Some protein surfaces offer a binder one clear invitation, either a greasy pocket or a charged patch. This one offers both at once: exposed aromatic and aliphatic side chains on a loop, beside helices that carry acids and lysines close together. A binder has to cover the greasy part without stranding its own charges, and it has to set each charge against the right partner. Which side chains manage that?

The target is the mitosis protein Dim1 from Hamiltosporidium, perhaps only one domain of it. The binder is an antibody Fv, with chains VH and VL. Every structure here is modelled, and every verdict on binding is a prediction that rests on a computed interface score, not a measurement. Residues are numbered sequentially along each chain.

Target, Dim1: MENSILELKNSSEINQKIKNENKKLVVINFGHTDTFLYQHYNEIFKDLKFKLSLFIDFYNCQIPNVRELIQNLDLYDDVNIMCFYRQKHIKIDFSTGNNTKINFYIKSKEELIDIFTLMFKEAVKGKNIVLIPTDHTYNKFSEIN

Starting design, VH and VL: VH: QVQLQESGPGLVAPSQSLSITCTVSGFSLTSYDVNWVRQPPGKGLEWLGMIDEDGSTGYNSALKSRLSISKDNSKSQVFLKMNSLHTDDTARYYCAREGMNSFDYWGQGTTLTVSS VL: DIVLTQSPASLSASVGETVTITCRASGNIKLRVAWYQQKQGKSPQLLVYYEDILADGVPSRFSGSGSGTQYSLKINSLQPEDFGSYYCQHLSDYTSTFGGGTKLEIK

Computed backbone of the complex, before any changes:
């Protein structure tokens, strides 16, 4: 089996994947093929897709192919990793002021597993925004619960 | 269907070396990590070590000097070697596939008895 | 190295009761806790992973909880098939450890 991440070619394909998935988190890497960060996350997704396959589907998308989505999804960064669950955009809060997506460099596969697992856990509970702890603030989830 | 099967010598004398093979099916060793766990009779689970999809390894620090884990992706086999055996190494030895921060599939285990 | 202290070491309870098993870590383990059931003569079976996600096919009377260094497995409305041994586990990159186990016996 070839190890690749399916590229969604237009907004119709994106909507179909989001609409037709009722049990898993849908994670889409929006970017441009020629950037370091796009390729970095593409390589990590290849590793993660098997480990997380019961709960998460990973996709890529080239932003030039979905210009009509740029404004609504705020696709203006070098990295735009966005999560969807049961047709809802699930926001990711890193306590940095931007709550919509992963838009910065994360080196560690283990950290990304933690982030996407927490996104799935909270989305299943019905939350639309998920607070992601930092190394120093990991206990914030226990205080909230 | 995911399966793991351990095979080993059963009975080994002290000071000799152990070699156990884990044969897997239903998944690729290039996609999943495999872990080794042992359980002495009547006692709890003890993690021994692991090998990841790229061949990198980790070991229980207390046993690290005696352990070696390797694999052959084309044969779907993972190998555990342990040197300088003691009677305290008598246990049931398991291999397990690593899922999401957990071991989601386990073999049935194979018993090693270290006795003179 | 992380050390997991599991308590109690043994526990007796009646069918229908609710029991809680605890697992305390020597450092923050960031929800990376799994729980296993082991019936006598059998391999361990995954119940819960990543703190509170139930493995496929596990009855909803099992639940995990916790954060930081303190984690618990709760079994509501105990059934005859639930007795056996229970283990907590921490799993991180290239390392893992198990708690000492809890033997659950039915009165």
């Amino acid at each position: 089996m070839e190890n690749s991440i399916l590229e969604l070619k237009n907004s119709s394909e994106i909507n179909q994947k989001i609409k037709n998935e009722n049990k898993k988190l849908v994670v889409i890497n929006f970017g441009h093929t020629d950037t370091f960060l796009y390729q970095h996350y593409n390589e990590i997704f290849k590793d993660l897709k098997f480990k997380l396959s019961l709960f998460i589907d990973f996709y890529n998308c080239q932003i030039p192919n979905v210009r009509e989505l740029i404004q609504n999804l705020d696709l203006y960064d070098d990295v735009n990793i966005m999560c969807f669950y049961r047709q809802k955009h699930i926001k990711i809060d890193f306590s940095t002021g931007n709550n919509t997506k992963i838009n910065f460099y994360i080196k560690s596969k283990e950290e990304l597993i933690d982030i996407f697992t927490l996104m799935f856990k909270e989305a299943v509970k019905g939350k639309n925004i998920v607070l992601i702890p930092t190394d120093h603030t990991y206990n914030k989830f226990s205080e909230i619960n | 269907q995911v399966q793991l099967q351990e095979s080993g010598p059963g009975l080994v004398a002290p000071s000799q070396s152990l070699s156990i093979t884990c044969t897997v099916s239903g998944f690729s060793l290039t996609s999943y990590d495999v872990n080794w766990v042992r359980q002495p009779p009547g006692k709890g689970l003890e993690w021994l070590g692991m090998i990841d999809e790229d061949g990198s390894t980790g070991y229980n620090s207390a046993l690290k000097s005696r352990l070696s884990i390797s694999k052959d992706n084309s044969k779907s086999q993972v190998f555990l070697k342990m040197n300088s055996l003691h009677t305290d190494d008598t246990a049931r030895y398991y291999c397990a596939r690593e899922g999401m921060n957990s071991f989601d599939y386990w073999g049935q285990g194979t018993t090693l008895t270290v006795s003179s | 190295d992380i050390v997991l202290t599991q308590s109690p070491a043994s526990l007796s309870a009646s069918v229908g009761e609710t029991v809680t098993i605890t697992c305390r870590a020597s450092g923050n383990i960031k929800l990376r806790v799994a729980w296993y059931q082991q019936k006598q003569g059998k391999s361990p079976q995954l119940l819960v992973y990543y703190e509170d996600i139930l493995a496929d096919g596990v009855p909803s009377r099992f639940s995990g909880s916790g954060s930081g260094t303190q984690y618990s497995l709760k079994i509501n409305s105990l059934q005859p098939e639930d007795f056996g041994s229970y283990y907590c586990q921490h799993l991180s990159d290239y390392t893992s450890t198990f708690g000492g186990g809890t033997k659950l016996e039915i009165k």

The model does not settle on a trustworthy placement for this starting design, so its contacts cannot be read. It is the first working design, and each mutant is compared with the working design of the moment.

Problem: In VH, G99D puts an acid into CDR-H3 where there was no side chain. Does this mutant leave the target bound more firmly than the working design does?

Solution: No, less firmly, by prediction, and Gly99 stays. Neither version has a dependable placement, so no contact explains the drop.

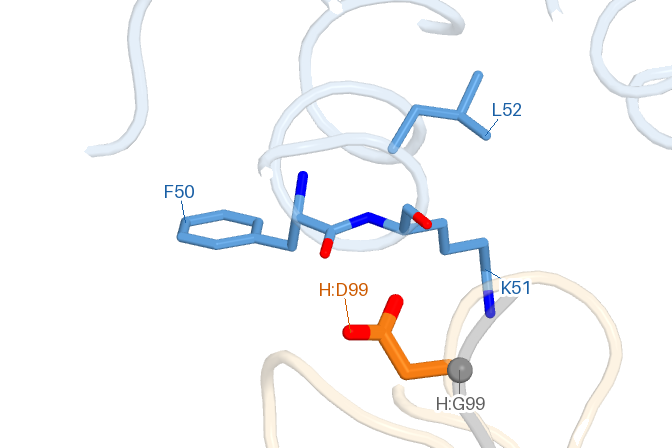
VH G99D in close-up, with the old residue gray, the new side chain orange and the target's Phe50, Lys51 and Leu52 blue. Here and below, any dashes link polar atoms that lie close in one sampled model; the text goes by what most predictions agree on, which may be fewer bonds.

Problem: Two VL mutations come together: R32N in CDR-L1 swaps a positive charge for a neutral amide, and Y49F in the framework removes a hydroxyl. Is it correct to say that this mutant outperforms the working design?

Solution: Incorrect; it is predicted to underperform, and both mutations are dropped. The placement is again unreliable, so the contacts cannot say which mutation matters.

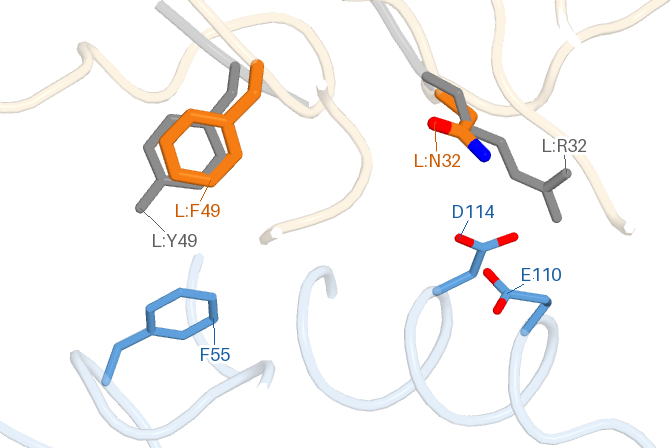
VL R32N and Y49F in close-up, with the target's Phe55, Glu110 and Asp114.

Problem: What happens to binding if VL takes K30F in CDR-L1, a charge traded for an aromatic ring, along with D93S in CDR-L3, an acid traded for a small polar group?

Solution: Binding is predicted to get weaker, and the working design is unchanged. Without a reliable placement before or after, the cause stays open.

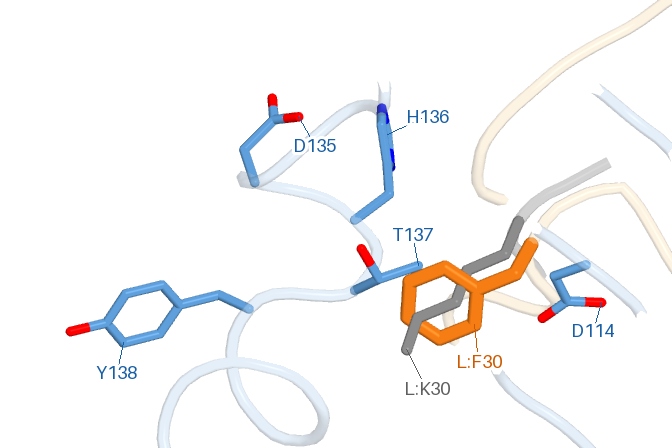
VL K30F in close-up, with the target's Asp114, Asp135, His136, Thr137 and Tyr138.

Problem: Now three mutations arrive at once: S31N in CDR-H1 and M100S in CDR-H3 of VH, and Y49F in VL. Compare this mutant with the working design: which binds the target more tightly?

Solution: The mutant does, by prediction, and all three mutations are carried forward. The contacts also become readable. VH Asn31 rests against the target's Phe50. VH Ser100 pairs with Lys51 backbone to backbone, its side chain hydrogen-bonds to the Lys51 backbone, and it sits against Leu54 and Phe55. VL Phe49 also meets Phe55. A likely reason is that small, polar serine suits a close backbone contact better than bulky methionine, but the three mutations cannot be credited separately.

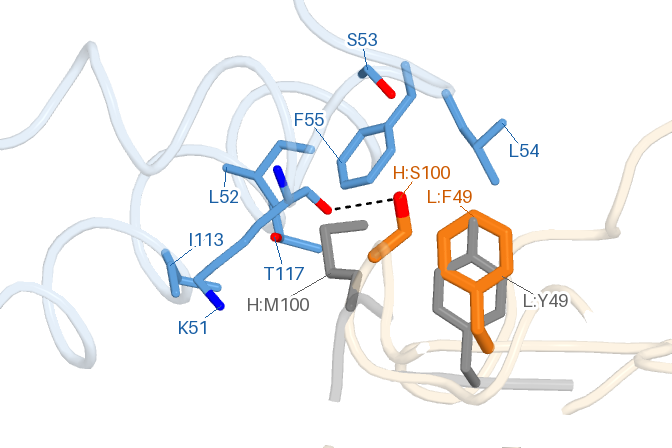
VH M100S and VL Y49F in close-up, with the target's Lys51, Leu52, Ser53, Leu54, Phe55, Ile113 and Thr117.

Problem: Two VL mutations follow: R32Y in CDR-L1 and Y50H in CDR-L2. Is this mutant a poorer binder of the target than the working design?

Solution: Yes, a far poorer binder, by prediction, and Arg32 and Tyr50 stay. In the working design, Arg32 forms salt bridges with the target's Glu110 and Asp114 and hydrogen-bonds to the Glu110 backbone. Tyr50 hydrogen-bonds to Asp114, lies against Asp114, Thr117 and Lys121, and reaches Lys121 through its own backbone. The mutant has no trustworthy placement. The loss probably owes something to Arg32, since tyrosine has no positive charge to offer two acids.

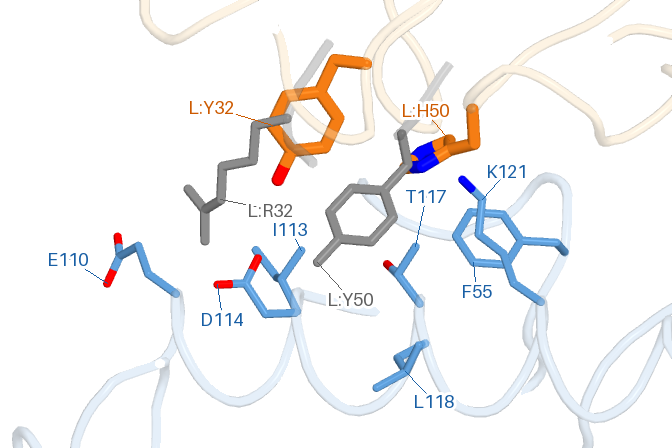
VL R32Y and Y50H in close-up, with the target's Phe55, Glu110, Ile113, Asp114, Thr117, Leu118 and Lys121.

Problem: N31D in VH CDR-H1 turns an amide into an acid, while E51D in VL CDR-L2 keeps the acid but shortens it. Does the pair compromise recognition of the target?

Solution: Yes, recognition is predicted to be compromised, and neither mutation is kept. VH Asn31 lies against Phe50, and VL Glu51 makes a salt bridge with Lys121; neither contact can be confirmed in the mutant. Perhaps the shorter aspartate reaches the lysine less well, though the pair cannot be separated.

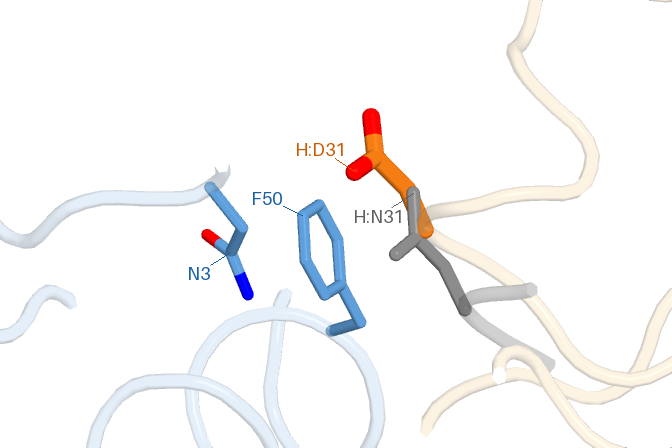
VH N31D in close-up, with the target's Asn3 and Phe50.

Problem: Three VL mutations are made together: F49Y in the framework, Y50R in CDR-L2 and D93N in CDR-L3. Does this mutant hold the target more firmly than the working design?

Solution: No, far less firmly, by prediction, and the working design stands. It has Phe49 against Phe55, Tyr50 in its contacts with Asp114, Thr117 and Lys121, and Asp93 against Glu110, an acid beside an acid. None of these can be confirmed afterward. One plausible cost is Arg50, which brings a positive charge near Lys121.

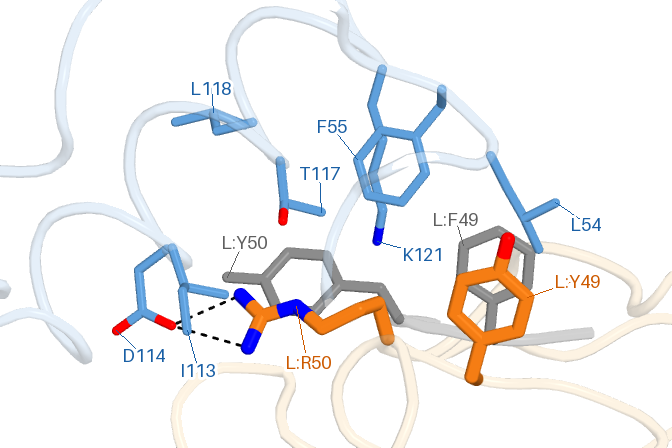
VL F49Y and Y50R in close-up, with the target's Leu54, Phe55, Ile113, Asp114, Thr117, Leu118 and Lys121.

Problem: VH takes N31I in CDR-H1 and D104W in CDR-H3, and VL takes D52Y in CDR-L2. Is it correct to say that this mutant outperforms the working design?

Solution: Incorrect; it is predicted to underperform badly, and none of the three is kept. Asn31 touches Phe50, Asp104 has no steady partner, and VL Asp52 makes salt bridges with Lys121 and Lys125. The clearest suspect is D52Y, because tyrosine lacks the negative charge that answers those lysines.

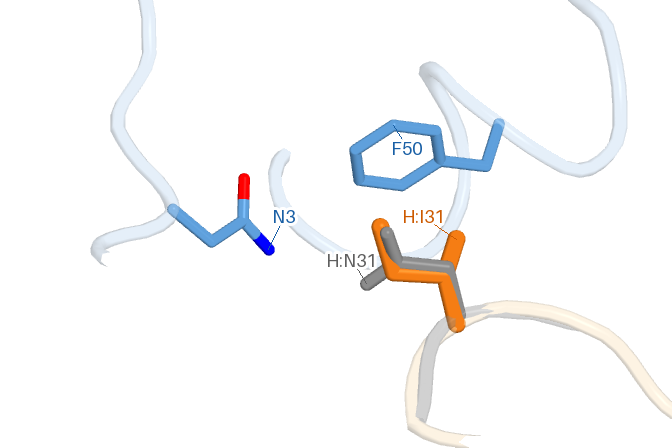
VH N31I, with the mutant laid onto the earlier design's pose, and the target's Asn3 and Phe50.

Problem: What happens to binding if VL takes L31G in CDR-L1, which removes a greasy side chain, and D93E in CDR-L3, which lengthens an acid?

Solution: It is predicted to improve, and both mutations join the working design. The mutated positions explain little: Leu31 only grazes Lys121 and Gly31 has no steady contact, while residue 93 remains an acid near the acidic Glu110. The gains lie elsewhere. VH Ser100 now hydrogen-bonds to the Leu54 backbone, and VL Tyr50 and Ile53 both reach Phe55. In exchange, Arg32 no longer rests against Glu110, nor Tyr50 against Lys121. A small shift in how the binder sits may be the reason.

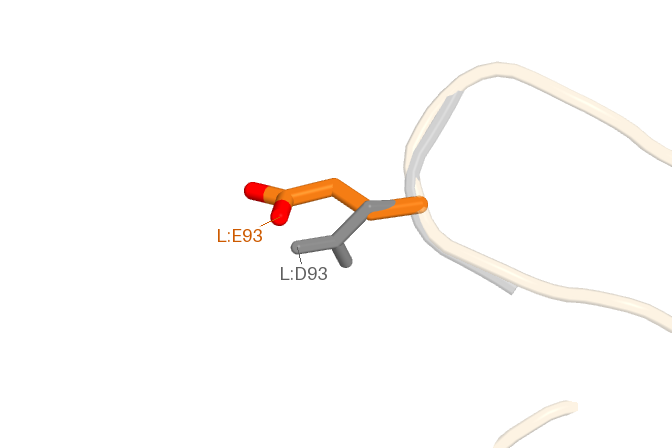
VL D93E, with the old binder laid onto the new pose; no target residue is close enough to be drawn.

Problem: N31Q in VH CDR-H1 keeps the amide and lengthens the side chain. Compare this mutant with the working design: which binds the target more tightly?

Solution: The working design does, by prediction, so Asn31 stays. Both residues lie against Phe50, so the listed contacts do not explain the drop.

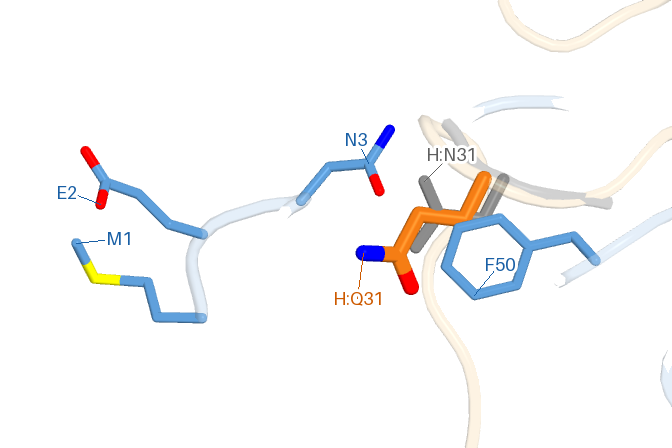
VH N31Q in close-up, with the target's Met1, Glu2, Asn3 and Phe50.

Problem: D104G in VH CDR-H3 comes with two VL mutations in CDR-L2, E51D and I53R. Is this mutant a poorer binder of the target than the working design?

Solution: Yes, far poorer, by prediction, and all three are dropped. Asp104 now lies against Leu54, Glu51 holds its salt bridge with Lys121, and Ile53 covers Phe55, Phe120 and Lys121. The mutant's placement is unreliable. I53R probably hurts, since it sets a positive charge among aromatic rings and beside a lysine.

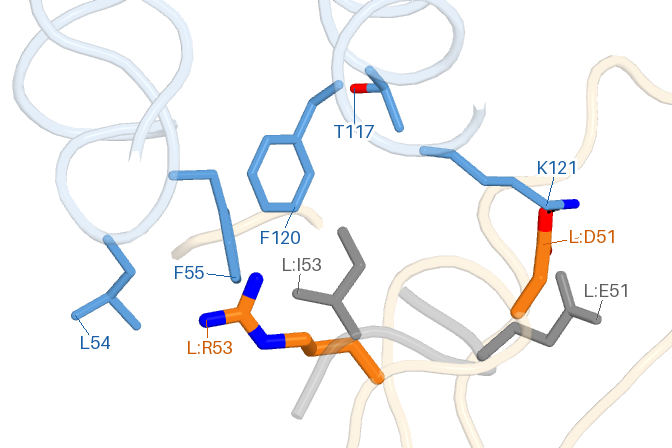
VL E51D and I53R in close-up, with the target's Leu54, Phe55, Thr117, Phe120 and Lys121.

Problem: Y32F in VH CDR-H1 removes only a hydroxyl, while I53S in VL CDR-L2 replaces a greasy side chain with a small polar one. Does this pair compromise recognition of the target?

Solution: Yes, severely, by prediction, and the working design keeps both residues. VH Tyr32 lies against Phe50, and VL Ile53 covers Phe55, Phe120 and Lys121. Serine offers little greasy surface to those rings, which may account for much of the loss, though the pair is untested apart.

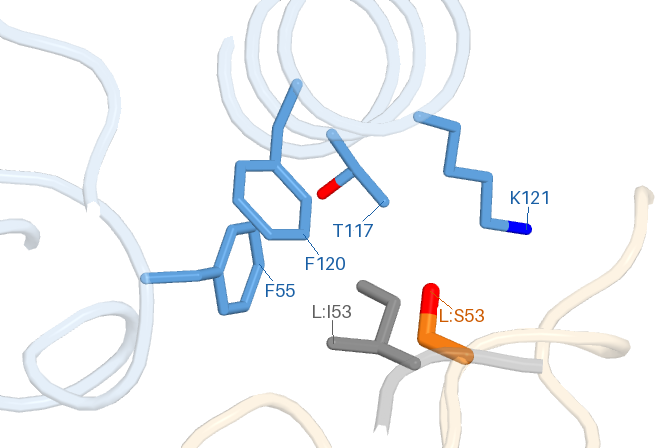
VL I53S in close-up, with the target's Phe55, Thr117, Phe120 and Lys121.

Problem: G99D in VH CDR-H3 returns, now alone on a different working design. Does it leave the target bound more firmly?

Solution: Yes, far more firmly, by prediction, and Asp99 is carried forward. Gly99 makes only slight contact with Lys51 and Leu54. Asp99 hydrogen-bonds to both the side chain and the backbone of Ser53 and rests against Leu54, while Ser100 gives up its hydrogen bond to the Lys51 backbone. The new polar side chain probably pays because it has a polar partner here. The same mutation fails on the starting design, so its value seems to depend on its surroundings.

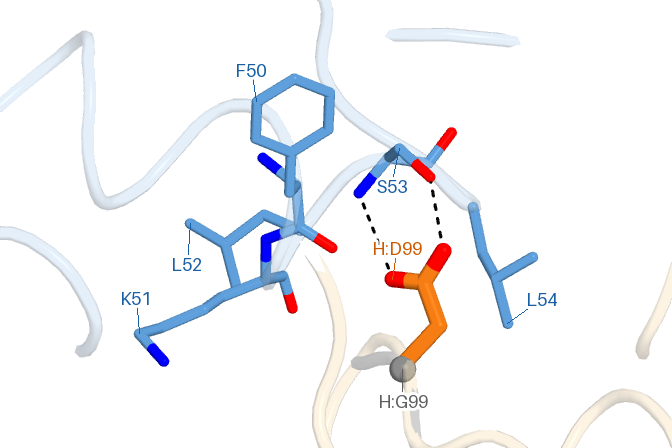
VH G99D on the later working design, with the target's Phe50, Lys51, Leu52, Ser53 and Leu54.

Problem: Y32K in VH CDR-H1 replaces an aromatic ring with a flexible, positively charged chain. Is it correct to say that this mutant outperforms the working design?

Solution: Incorrect; the two are predicted to perform about equally, and Tyr32 stays. Tyrosine lies against Phe50. Lysine does too, and adds hydrogen bonds to the Phe50 backbone and to Ser53. Those bonds may simply offset the lost aromatic surface.

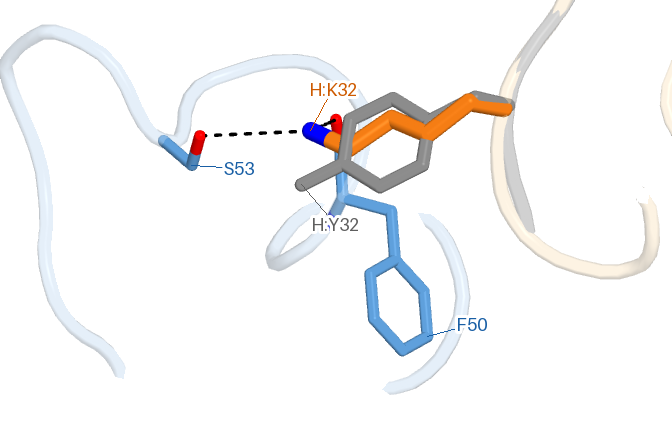
VH Y32K in close-up, with the target's Phe50 and Ser53.

Problem: What happens to binding if VH takes D99E and S100W in CDR-H3 while VL takes Y50F in CDR-L2?

Solution: It is predicted to get much weaker, and the working design is kept. Asp99 holds Ser53, Ser100 bonds to the backbones of Lys51 and Leu54, and Tyr50 meets Phe55 and Thr117. None of this can be confirmed in the mutant. Tryptophan is probably too bulky for the place of a small serine, but the three mutations come together.

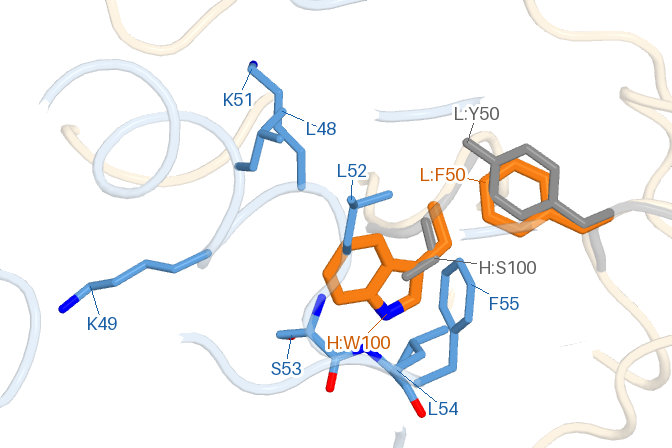
VH S100W and VL Y50F, with the mutant laid onto the earlier design's pose, and the target's Leu48, Lys49, Lys51, Leu52, Ser53, Leu54 and Phe55.

The best design overall is therefore the one that gains VH G99D on the later background. It is predicted to bind far better than the starting design, and its modelled interface is a confident one.

Final design, VH and VL: VH: QVQLQESGPGLVAPSQSLSITCTVSGFSLTNYDVNWVRQPPGKGLEWLGMIDEDGSTGYNSALKSRLSISKDNSKSQVFLKMNSLHTDDTARYYCAREDSNSFDYWGQGTTLTVSS VL: DIVLTQSPASLSASVGETVTITCRASGNIKGRVAWYQQKQGKSPQLLVFYEDILADGVPSRFSGSGSGTQYSLKINSLQPEDFGSYYCQHLSEYTSTFGGGTKLEIK

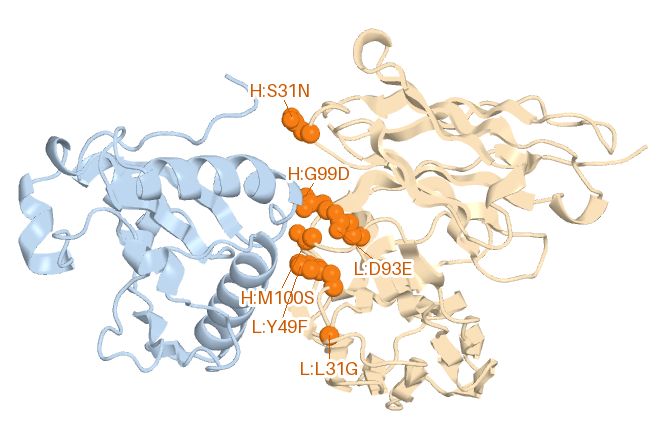
The whole final complex, with the target pale blue, the binder pale orange and the side chains that differ from the start shown as orange spheres.

What, then, does this target want from a binder? On the loop from Phe50 to Phe55, the predictions favor a compact, polar CDR-H3: Asp99 to bond with Ser53, and a small Ser100 to sit close to the backbone. Asp99 has the firmest support, since it is tested alone, yet it helps only on the later background. VH Asn31 is worth keeping against Phe50, as aspartate, isoleucine and glutamine all do worse there, the last of them alone. VH position 32 is more tolerant, accepting tyrosine or lysine equally.

On the VL side, the predictions favor greasy contact at Phe55 and Phe120, from Ile53 and, with less certainty, Phe49. Tyr50 looks worth keeping, because histidine, arginine and phenylalanine all appear in much weaker mutants, though never alone. Charges should face their opposites: Arg32 toward Glu110 and Asp114, Glu51 and Asp52 toward Lys121. What to avoid is a charge or a small polar group in place of Ile53, a bulky ring in place of Ser100, and the loss of Arg32's positive charge. Most of these warnings come from mutations made together, so they are best treated as strong hints, and each is worth testing alone.